Student: The target is a Rieske domain-containing protein from Alphaproteobacteria, and the binder is a nanobody.

Target: MNTDAASYIPLLPLADMPDGSVLAVEAAGRSIMLCHFEGRIHALDNMCSHAQEPLACGRMRLGWIACPAHGARFDLETGEALTGPASDPIATYAVRVVDGMIEVAI

Starting design: QVQLVESGGGMVQPGGSLRLSCAASGFTFSDNMMSWVRRAPGKGPEWVSTIYPDGIRTSYADSVKGRFTISRDNAKNTLYLQMNSLKPEDTALYYCATHIRSGGTLSVHWGQGTQVTVSS

In silico complex, binder last:
Amino acid sequence: MNTDAASYIPLLPLADMPDGSVLAVEAAGRSIMLCHFEGRIHALDNMCSHAQEPLACGRMRLGWIACPAHGARFDLETGEALTGPASDPIATYAVRVVDGMIEVAI
Amino acid sequence: QVQLVESGGGMVQPGGSLRLSCAASGFTFSDNMMSWVRRAPGKGPEWVSTIYPDGIRTSYADSVKGRFTISRDNAKNTLYLQMNSLKPEDTALYYCATHIRSGGTLSVHWGQGTQVTVSS
């Protein structure tokens, strides 16, 4: 089994991403969404599993983000679809804040 | 508009040294983190090192720690990678990368790369 240690990549300072904000990150053909909610940073796929719509423009409330197309809500911690029309989860990514810098294992 | 041009690659024997440069334009270099990423033959991209805007905070992949040193010259908009004690497994195309924020999106930009070949 070849397991490399998780390679966290620094993305941006935490100070540049205020609480309540959402940021799309486009890298290497991937689109990832960073969410700052109640003091925690979450990293998830930036694509609704129901519609082919980015989530980063959606509304974030109460620990979820809603897809702007049809309002499907996804749990920020787990990526689970909390409401229809989506039924499949979206991927989550390990995230940490080190010395004021947001880092994500992607 | 963002331009990243890598140079300084070449062929070296194991144990040798190379210094890579990356000339940057089209963005505010001194405000952005800069990274080196490499792509070995037949493999996907591998992050190598990152340097923060202050030119002091740095991080390295475990595979290069102690052998590679990242640095930057903000007055010249230039990023560097000093590579010492080179091994055959360091053979790769080395890219300079930056993260550009525009509105609600952070986009990663790469240069064309410079080839490093470590072979007897």
């Amino acid at each position: 089994m070849n397991t490399d240690a998780a390679s966290y990549i620094p993305l941006l300072p935490l100070a540049d991403m205020p609480d309540g904000s959402v940021l799309a990150v486009e890298a290497a053909g991937r689109s990832i969404m960073l969410c700052h909610f109640e003091g925690r940073i979450h990293a998830l796929d930036n694509m609704c599993s129901h519609a082919q719509e980015p989530l980063a423009c959606g509304r974030m409330r109460l620990g979820w983000i809603a897809c702007p197309a049809h309002g499907a809500r996804f749990d920020l911690e787990t990526g689970e679809a909390l409401t229809g029309p989506a039924s499949d989860p979206i991927a989550t990514y390990a995230v940490r804040v080190v010395d004021g810098m947001i880092e994500v294992a992607i | 508009q963002v331009q990243l041009v890598e140079s300084g690659g070449g062929m070296v024997q194991p144990g040798g040294s190379l210094r890579l440069s990356c000339a940057a334009s089209g963005f505010t270099f001194s405000d952005n983190m800069m990274s080196w990423v490499r792509r070995a033959p037949g493999k996907g991209p591998e992050w190598v090192s990152t340097i923060y805007p202050d030119g002091i905070r740095t991080s390295y992949a475990d595979s290069v720690k102690g052998r590679f040193t990242i640095s930057r010259d903000n007055a010249k908009n230039t990023l560097y990678l000093q590579m010492n004690s080179l091994k055959p497994e360091d053979t790769a195309l080395y890219y300079c990368a930056t993260h550009i924020r525009s509105g609600g999106t952070l986009s990663v930009h790469w240069g064309q790369g410079t080839q490093v070949t470590v072979s007897s």

With each chain numbered sequentially, rather than by an antibody scheme, how does the binder sit?

Tutor: All structures and binding outcomes here are computed, not measured. The binder's CDR3 loop lies along a target strand, with G104, L106 and V108 making backbone hydrogen bonds to target A24 and E26. L106 also rests against target L11, L23 and V25, while binder R101 hydrogen-bonds to the backbone of target D16. From the other loops, M33 and Y52 touch target M101, and R57 bonds to the backbone of target D99. This design is the first parent, meaning the best so far, on which each variant is built.

Student: Does V108K give better affinity than the parent has?

Tutor: No, far poorer predicted affinity. The valine pairs with the backbone of target E26 and lies against A27. With lysine, no reliable pose emerges, so I can only infer that a long, positive side chain suits this end of the strand badly.

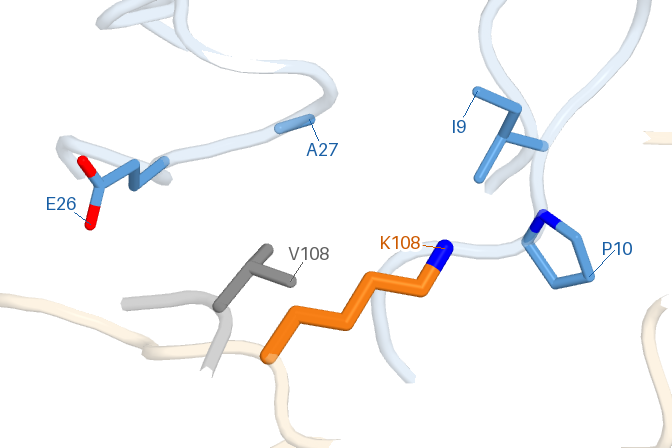
V108K beside target I9, P10, E26 and A27, with the old side chain gray, the new one orange and target residues blue. Each close-up shows one of several predicted models, with close polar atoms joined by dashes; the text goes by what most predictions agree on, which may be fewer bonds.

Student: Is L106Q bad news for binding?

Tutor: Yes, it is predicted to be bad news. Leucine covers the greasy patch of target L11, L23 and V25, whereas the glutamine variant cannot be placed with confidence. A polar amide is probably a poor partner for those hydrocarbon side chains.

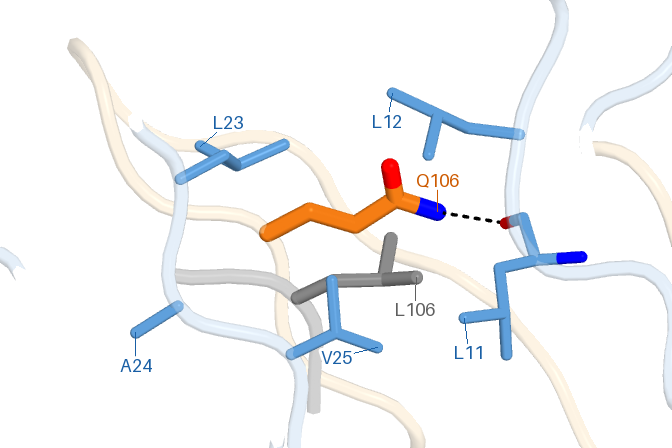
L106Q among target L11, L12, L23, A24 and V25.

Student: Say we put Y52V and V108R into the binder. Gain, loss or no real change?

Tutor: A large predicted loss. Y52 touches target M101 and V108 touches target A27 in the parent, but the variant has no dependable pose. Arginine echoes the positive lysine at 108, though either mutation could contribute.

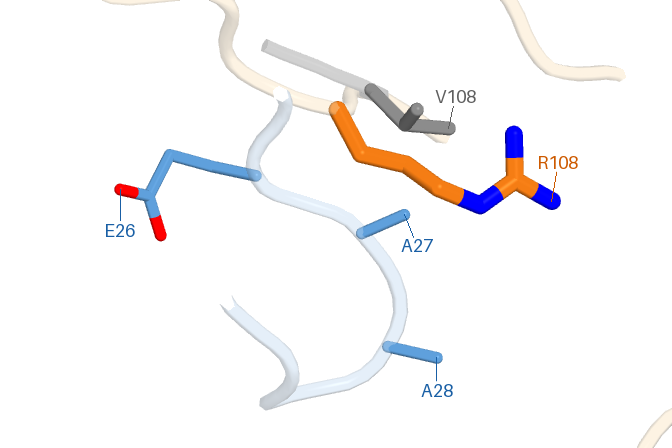
V108R laid onto the parent's pose, near target E26, A27 and A28.

Student: Does Y52N disrupt association with the target?

Tutor: No, modelled association is essentially unaffected. Asparagine gives up the tyrosine's contact with target M101, while binder P45 and W110 pick up target I9. The ring seems dispensable here, but the parent stays.

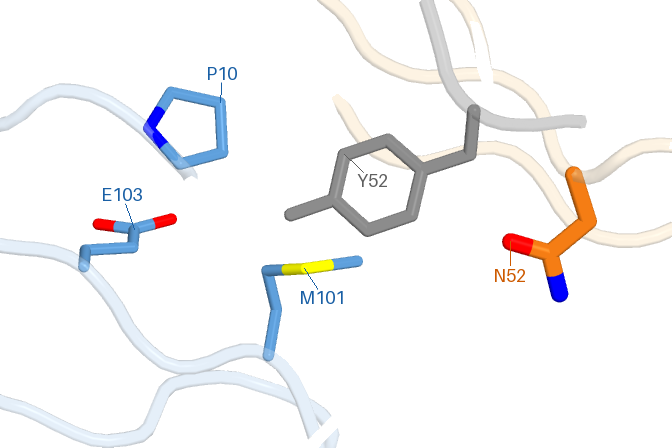
Y52N near target P10, M101 and E103.

Student: Is the L106D variant a gain or a loss for binding?

Tutor: Seemingly a large loss, by prediction. The leucine's fit against target L11, L23 and V25 gives way to an uncertain pose. Burying aspartate there would probably strip water from a charge without compensation.

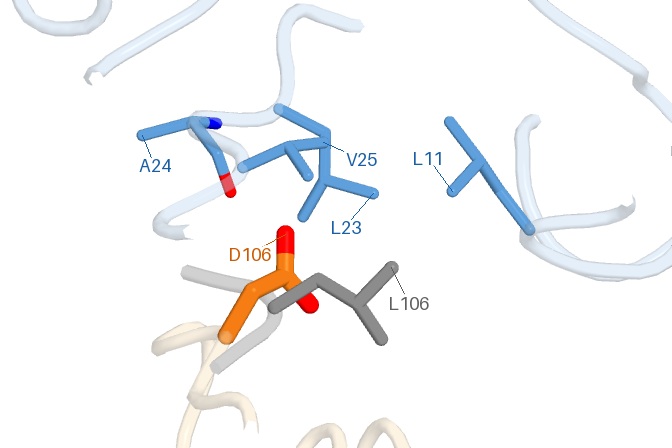
L106D overlaid on the parent's pose, with target L11, L23, A24 and V25.

Student: Do H99W and L106Y together improve on the parent's affinity?

Tutor: No, expected affinity is far poorer. Both original residues touch target L11, and the variant finds no convincing placement. Two larger rings may crowd that patch, but their effects cannot be separated.

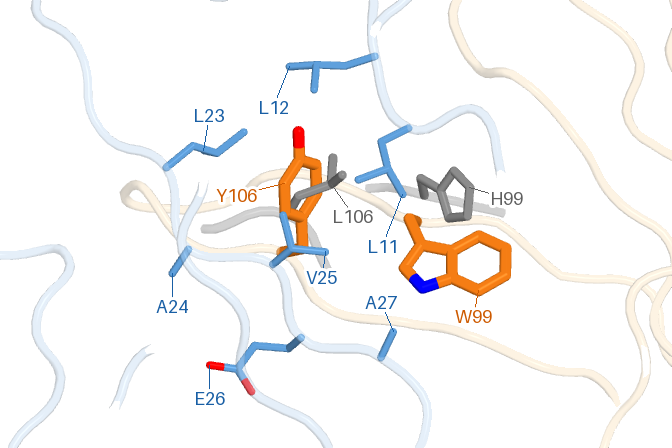
H99W and L106Y laid onto the parent's pose, around target L11, L23 and V25.

Student: Is T105D with L106K bad news for binding?

Tutor: Yes, very bad news in the prediction. The parent's T105 leans on target A24, next to the leucine's hydrophobic patch. The variant has no trustworthy pose, plausibly because it brings charges to a nonpolar surface.

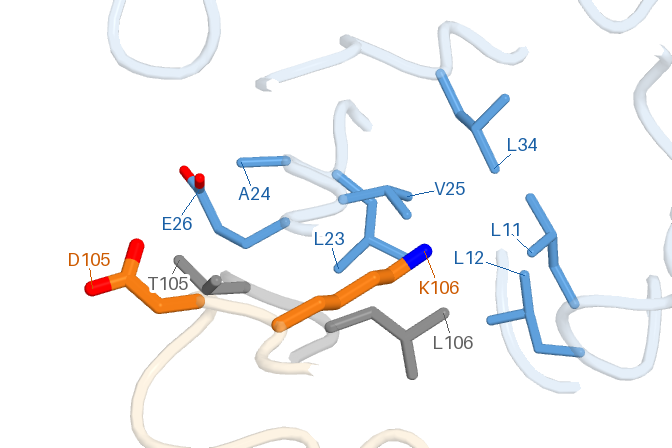
T105D and L106K on the parent's pose, near target L11, L23, A24 and V25.

Student: Suppose we introduce G104F. Gain, loss or no real change?

Tutor: No real change in predicted binding. Phenylalanine keeps the glycine's backbone hydrogen bond to target A24 and adds no steady packing. There appears to be room for a side chain, but no reward for this one. The starting design remains the parent.

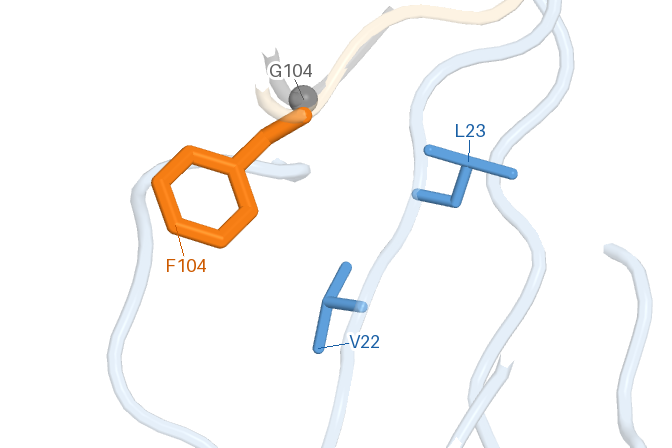
G104F beside target V22 and L23.

Student: Do T50V and G104K disrupt association?

Tutor: No, predicted association is strongly promoted, and this becomes the parent. Threonine only grazes target P10, whereas valine, similarly shaped but nonpolar, settles against it. K104 keeps the backbone bond to target A24. Elsewhere, binder W47 gains target I9, and T105 eases off target A24. Better hydrophobic packing is a plausible cause, but neither mutation is tested alone.

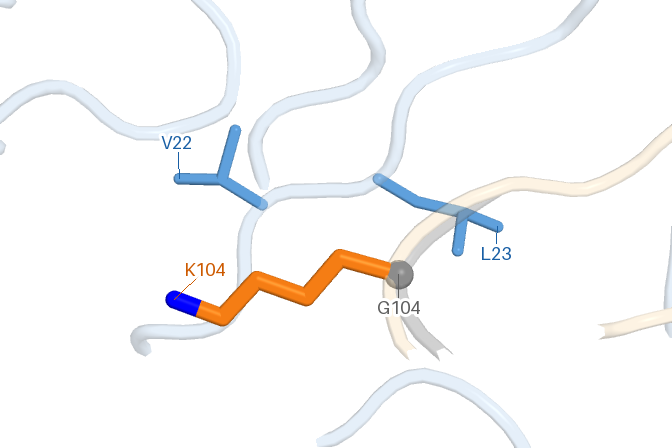
G104K beside target V22 and L23.

Student: Is the variant with R57Q and S107V a gain or a loss?

Tutor: Seemingly neither; computed binding is a wash. R57 has no steady contact in this parent, and glutamine only brushes target D99. V107 meets target E26 more fully than serine does, but binder W47 and V50 lose target I9 and P10, perhaps cancelling any benefit.

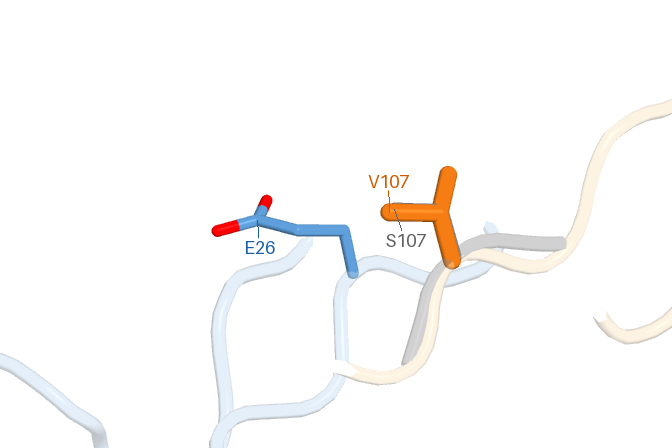
S107V next to target E26.

Student: Does Y52R give better affinity than the parent has?

Tutor: No, about equal predicted affinity. Tyrosine here touches target P13 and M101, and arginine retains only M101, presumably through its hydrocarbon stem. The parent keeps its tyrosine.

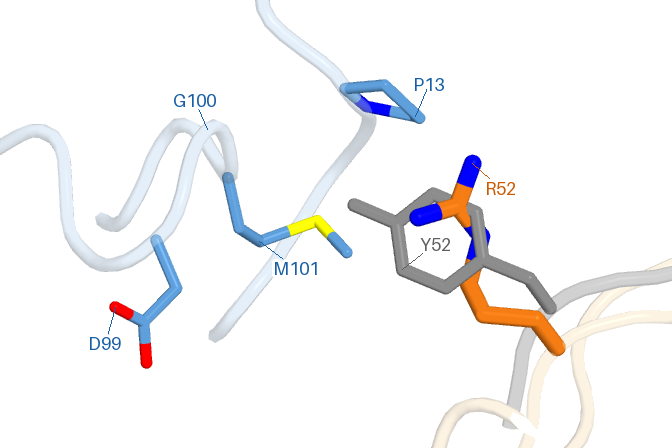
Y52R near target P13, D99, G100 and M101.

Student: Is V108E bad news for binding?

Tutor: No, it is predicted to be good news, and it joins the parent. Glutamate still bonds to target E26 and touches A27, while adding packing on E26 and hydrogen bonds to the backbone of A28 and G29. Binder H99 swaps a bond to target L11's backbone for one to E26's, and Y52 leaves target P13. The carboxylate probably accepts bonds from the target loop's NH groups, which lysine and arginine side chains cannot do.

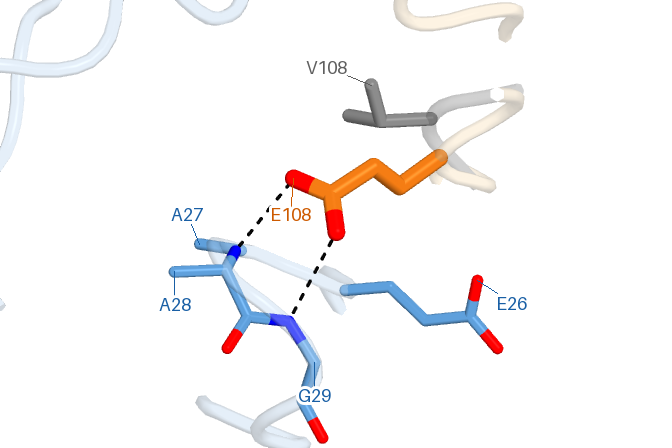
V108E alongside target E26, A27, A28 and G29.

Student: Say we add S102T and T105I. Gain, loss or no real change?

Tutor: No real change in modelled binding, so neither is kept. Binder position 102 has no stable contact either way. T105 skims target L23 and A24, and isoleucine skims only A24, so both positions look peripheral.

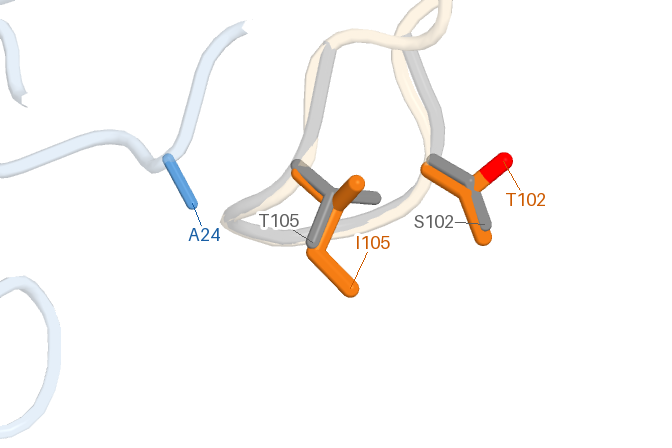
S102T and T105I with target A24.

Student: Does Y52R combined with R57K disrupt association?

Tutor: No, association is predicted to improve, and both enter the parent. R52 preserves the contact with target M101 and adds a hydrogen bond to the backbone of D99, a natural role for a donor like arginine. K57 lightly touches target D99, where R57 has no steady contact, and binder M33 gains target L11. Y52R alone is neutral in an earlier parent, so the benefit may depend on K57 or E108.

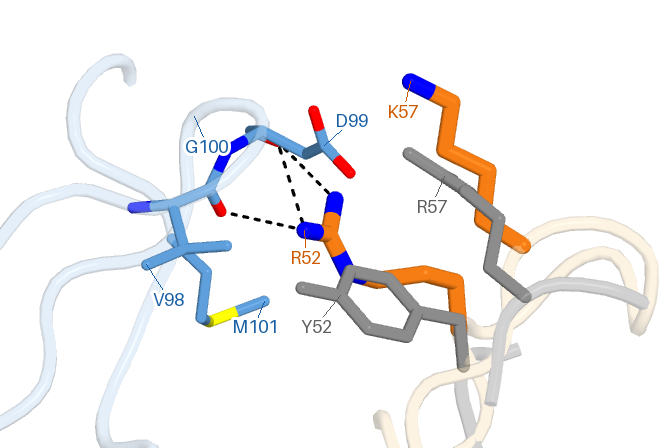
Y52R and R57K near target V98, D99, G100 and M101.

Student: Is E108H a gain or a loss for binding?

Tutor: Seemingly a large loss, as modelled. Histidine still lies against target E26, but the hydrogen bonds to E26, A28 and G29 and the A27 contact disappear. Binder W47 also loses target A28, although R52 gains a bond to target G100's backbone. The ring apparently cannot stand in for the carboxylate.

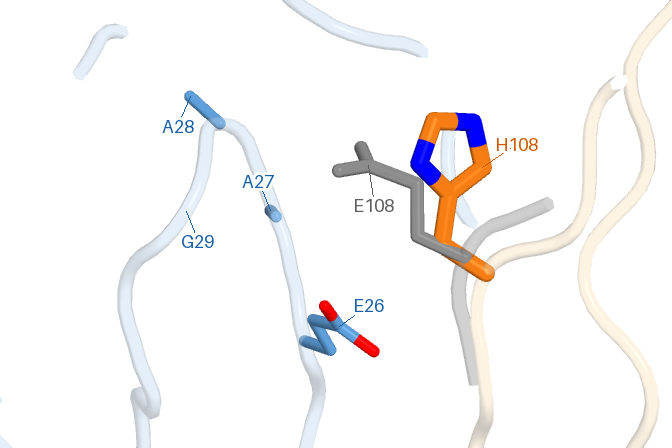
E108H alongside target E26, A27, A28 and G29.

Student: Do G103A and L106P give better affinity than the parent's?

Tutor: No, far poorer computed affinity. G103 hardly reaches target L23, but L106 covers target L11, L12, L23 and V25 and pairs with A24 and E26. The variant has no reliable pose. Proline lacks the backbone NH used in strand pairing, making it the likelier culprit, though it is not isolated.

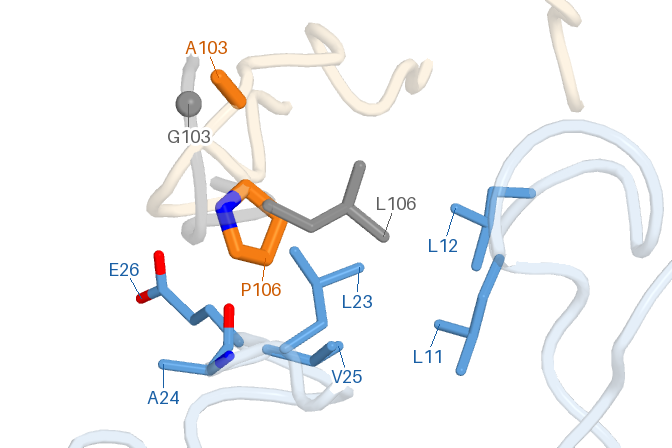
G103A and L106P overlaid on the parent's pose, with target L11, L12 and L23 through E26.

Student: Is L106W bad news for binding?

Tutor: Yes, very bad news for predicted binding. Tryptophan retains both backbone pairings and target L12 and V25, but trades L11 and L23 for D16. Binder R101 meanwhile loses its hold on target D16 and L23. Being hydrophobic seems insufficient, as the bulky ring may displace its neighbour.

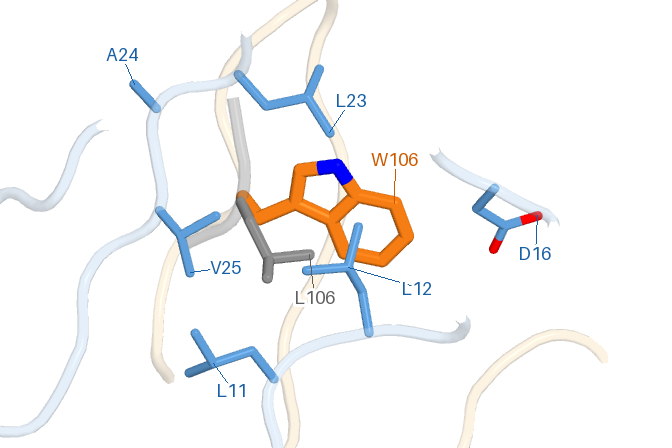
L106W among target L11, L12, D16, L23 and V25.

Student: Say we make the reversions V50T and E108V. Gain, loss or no real change?

Tutor: A large predicted loss. Threonine lets go of target P10, and valine keeps target E26 and A27 but lacks the bonds to A28 and G29. Binder W47 loses target I9 and A28, and H99 shifts its bond from target E26 to L11. This supports the pair's value without showing each one's share.

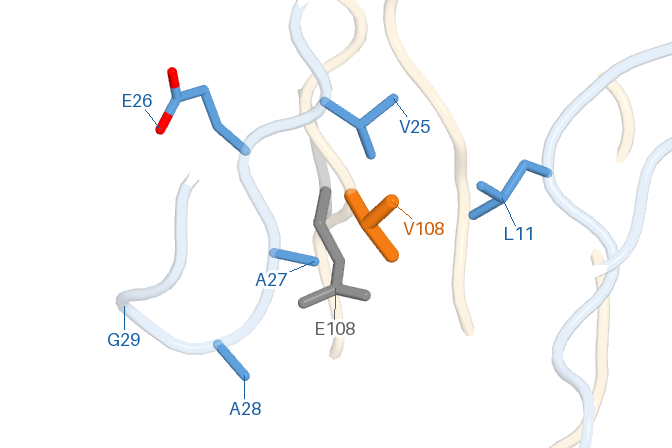
E108V near target L11 and V25 through G29.

Student: Do R52A and R101Y disrupt association?

Tutor: Yes, modelled association is severely disrupted. Alanine loses target D99 and M101, while tyrosine stays against target L23 without the arginine's bond to D16. Binder K104 and W47 also lose target A24 and A28, respectively. New contacts from K57 to target D99 and from T105 to target A24 apparently fall short. Either mutation could be responsible.

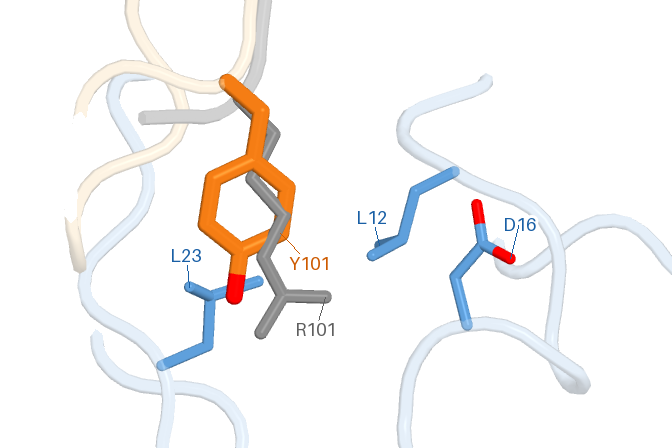
R101Y near target L12, D16 and L23.

Student: Which design is best overall?

Tutor: The one carrying T50V, Y52R, R57K, G104K and V108E. It has a confidently modelled interface and is predicted to bind far better than the start.

Final design: QVQLVESGGGMVQPGGSLRLSCAASGFTFSDNMMSWVRRAPGKGPEWVSVIRPDGIKTSYADSVKGRFTISRDNAKNTLYLQMNSLKPEDTALYYCATHIRSGKTLSEHWGQGTQVTVSS

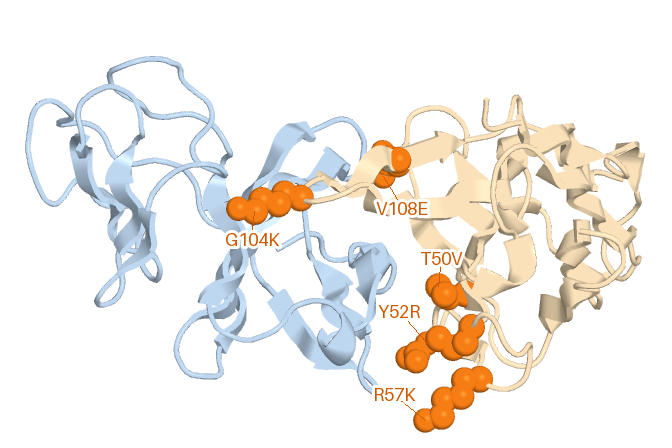
The whole final complex, with the target pale blue, the binder pale orange and side chains that differ from the start as orange spheres.

Student: What does this target want from a binder?

Tutor: The predictions favor a CDR3 whose backbone pairs with target A24 and E26, with leucine at 106 covering target L11, L12, L23 and V25. At binder 108 they favor glutamate, able to accept hydrogen bonds from the backbone of target A28 and G29.

With less certainty, because the mutations come in pairs, they favor nonpolar valine at 50 against target P10, accompanied by W47 on target I9, and arginines at 52 and 101 donating bonds to the backbones of target D99 and D16. Lysines at binder 57 and 104 are carried along without separate evidence of benefit, and positions 102, 105 and 107 tolerate the substitutions tried.

They argue against polar, charged or bulky aromatic residues or proline at binder 106, against lysine, arginine or histidine at 108, and against removing the arginines at 52 and 101 together.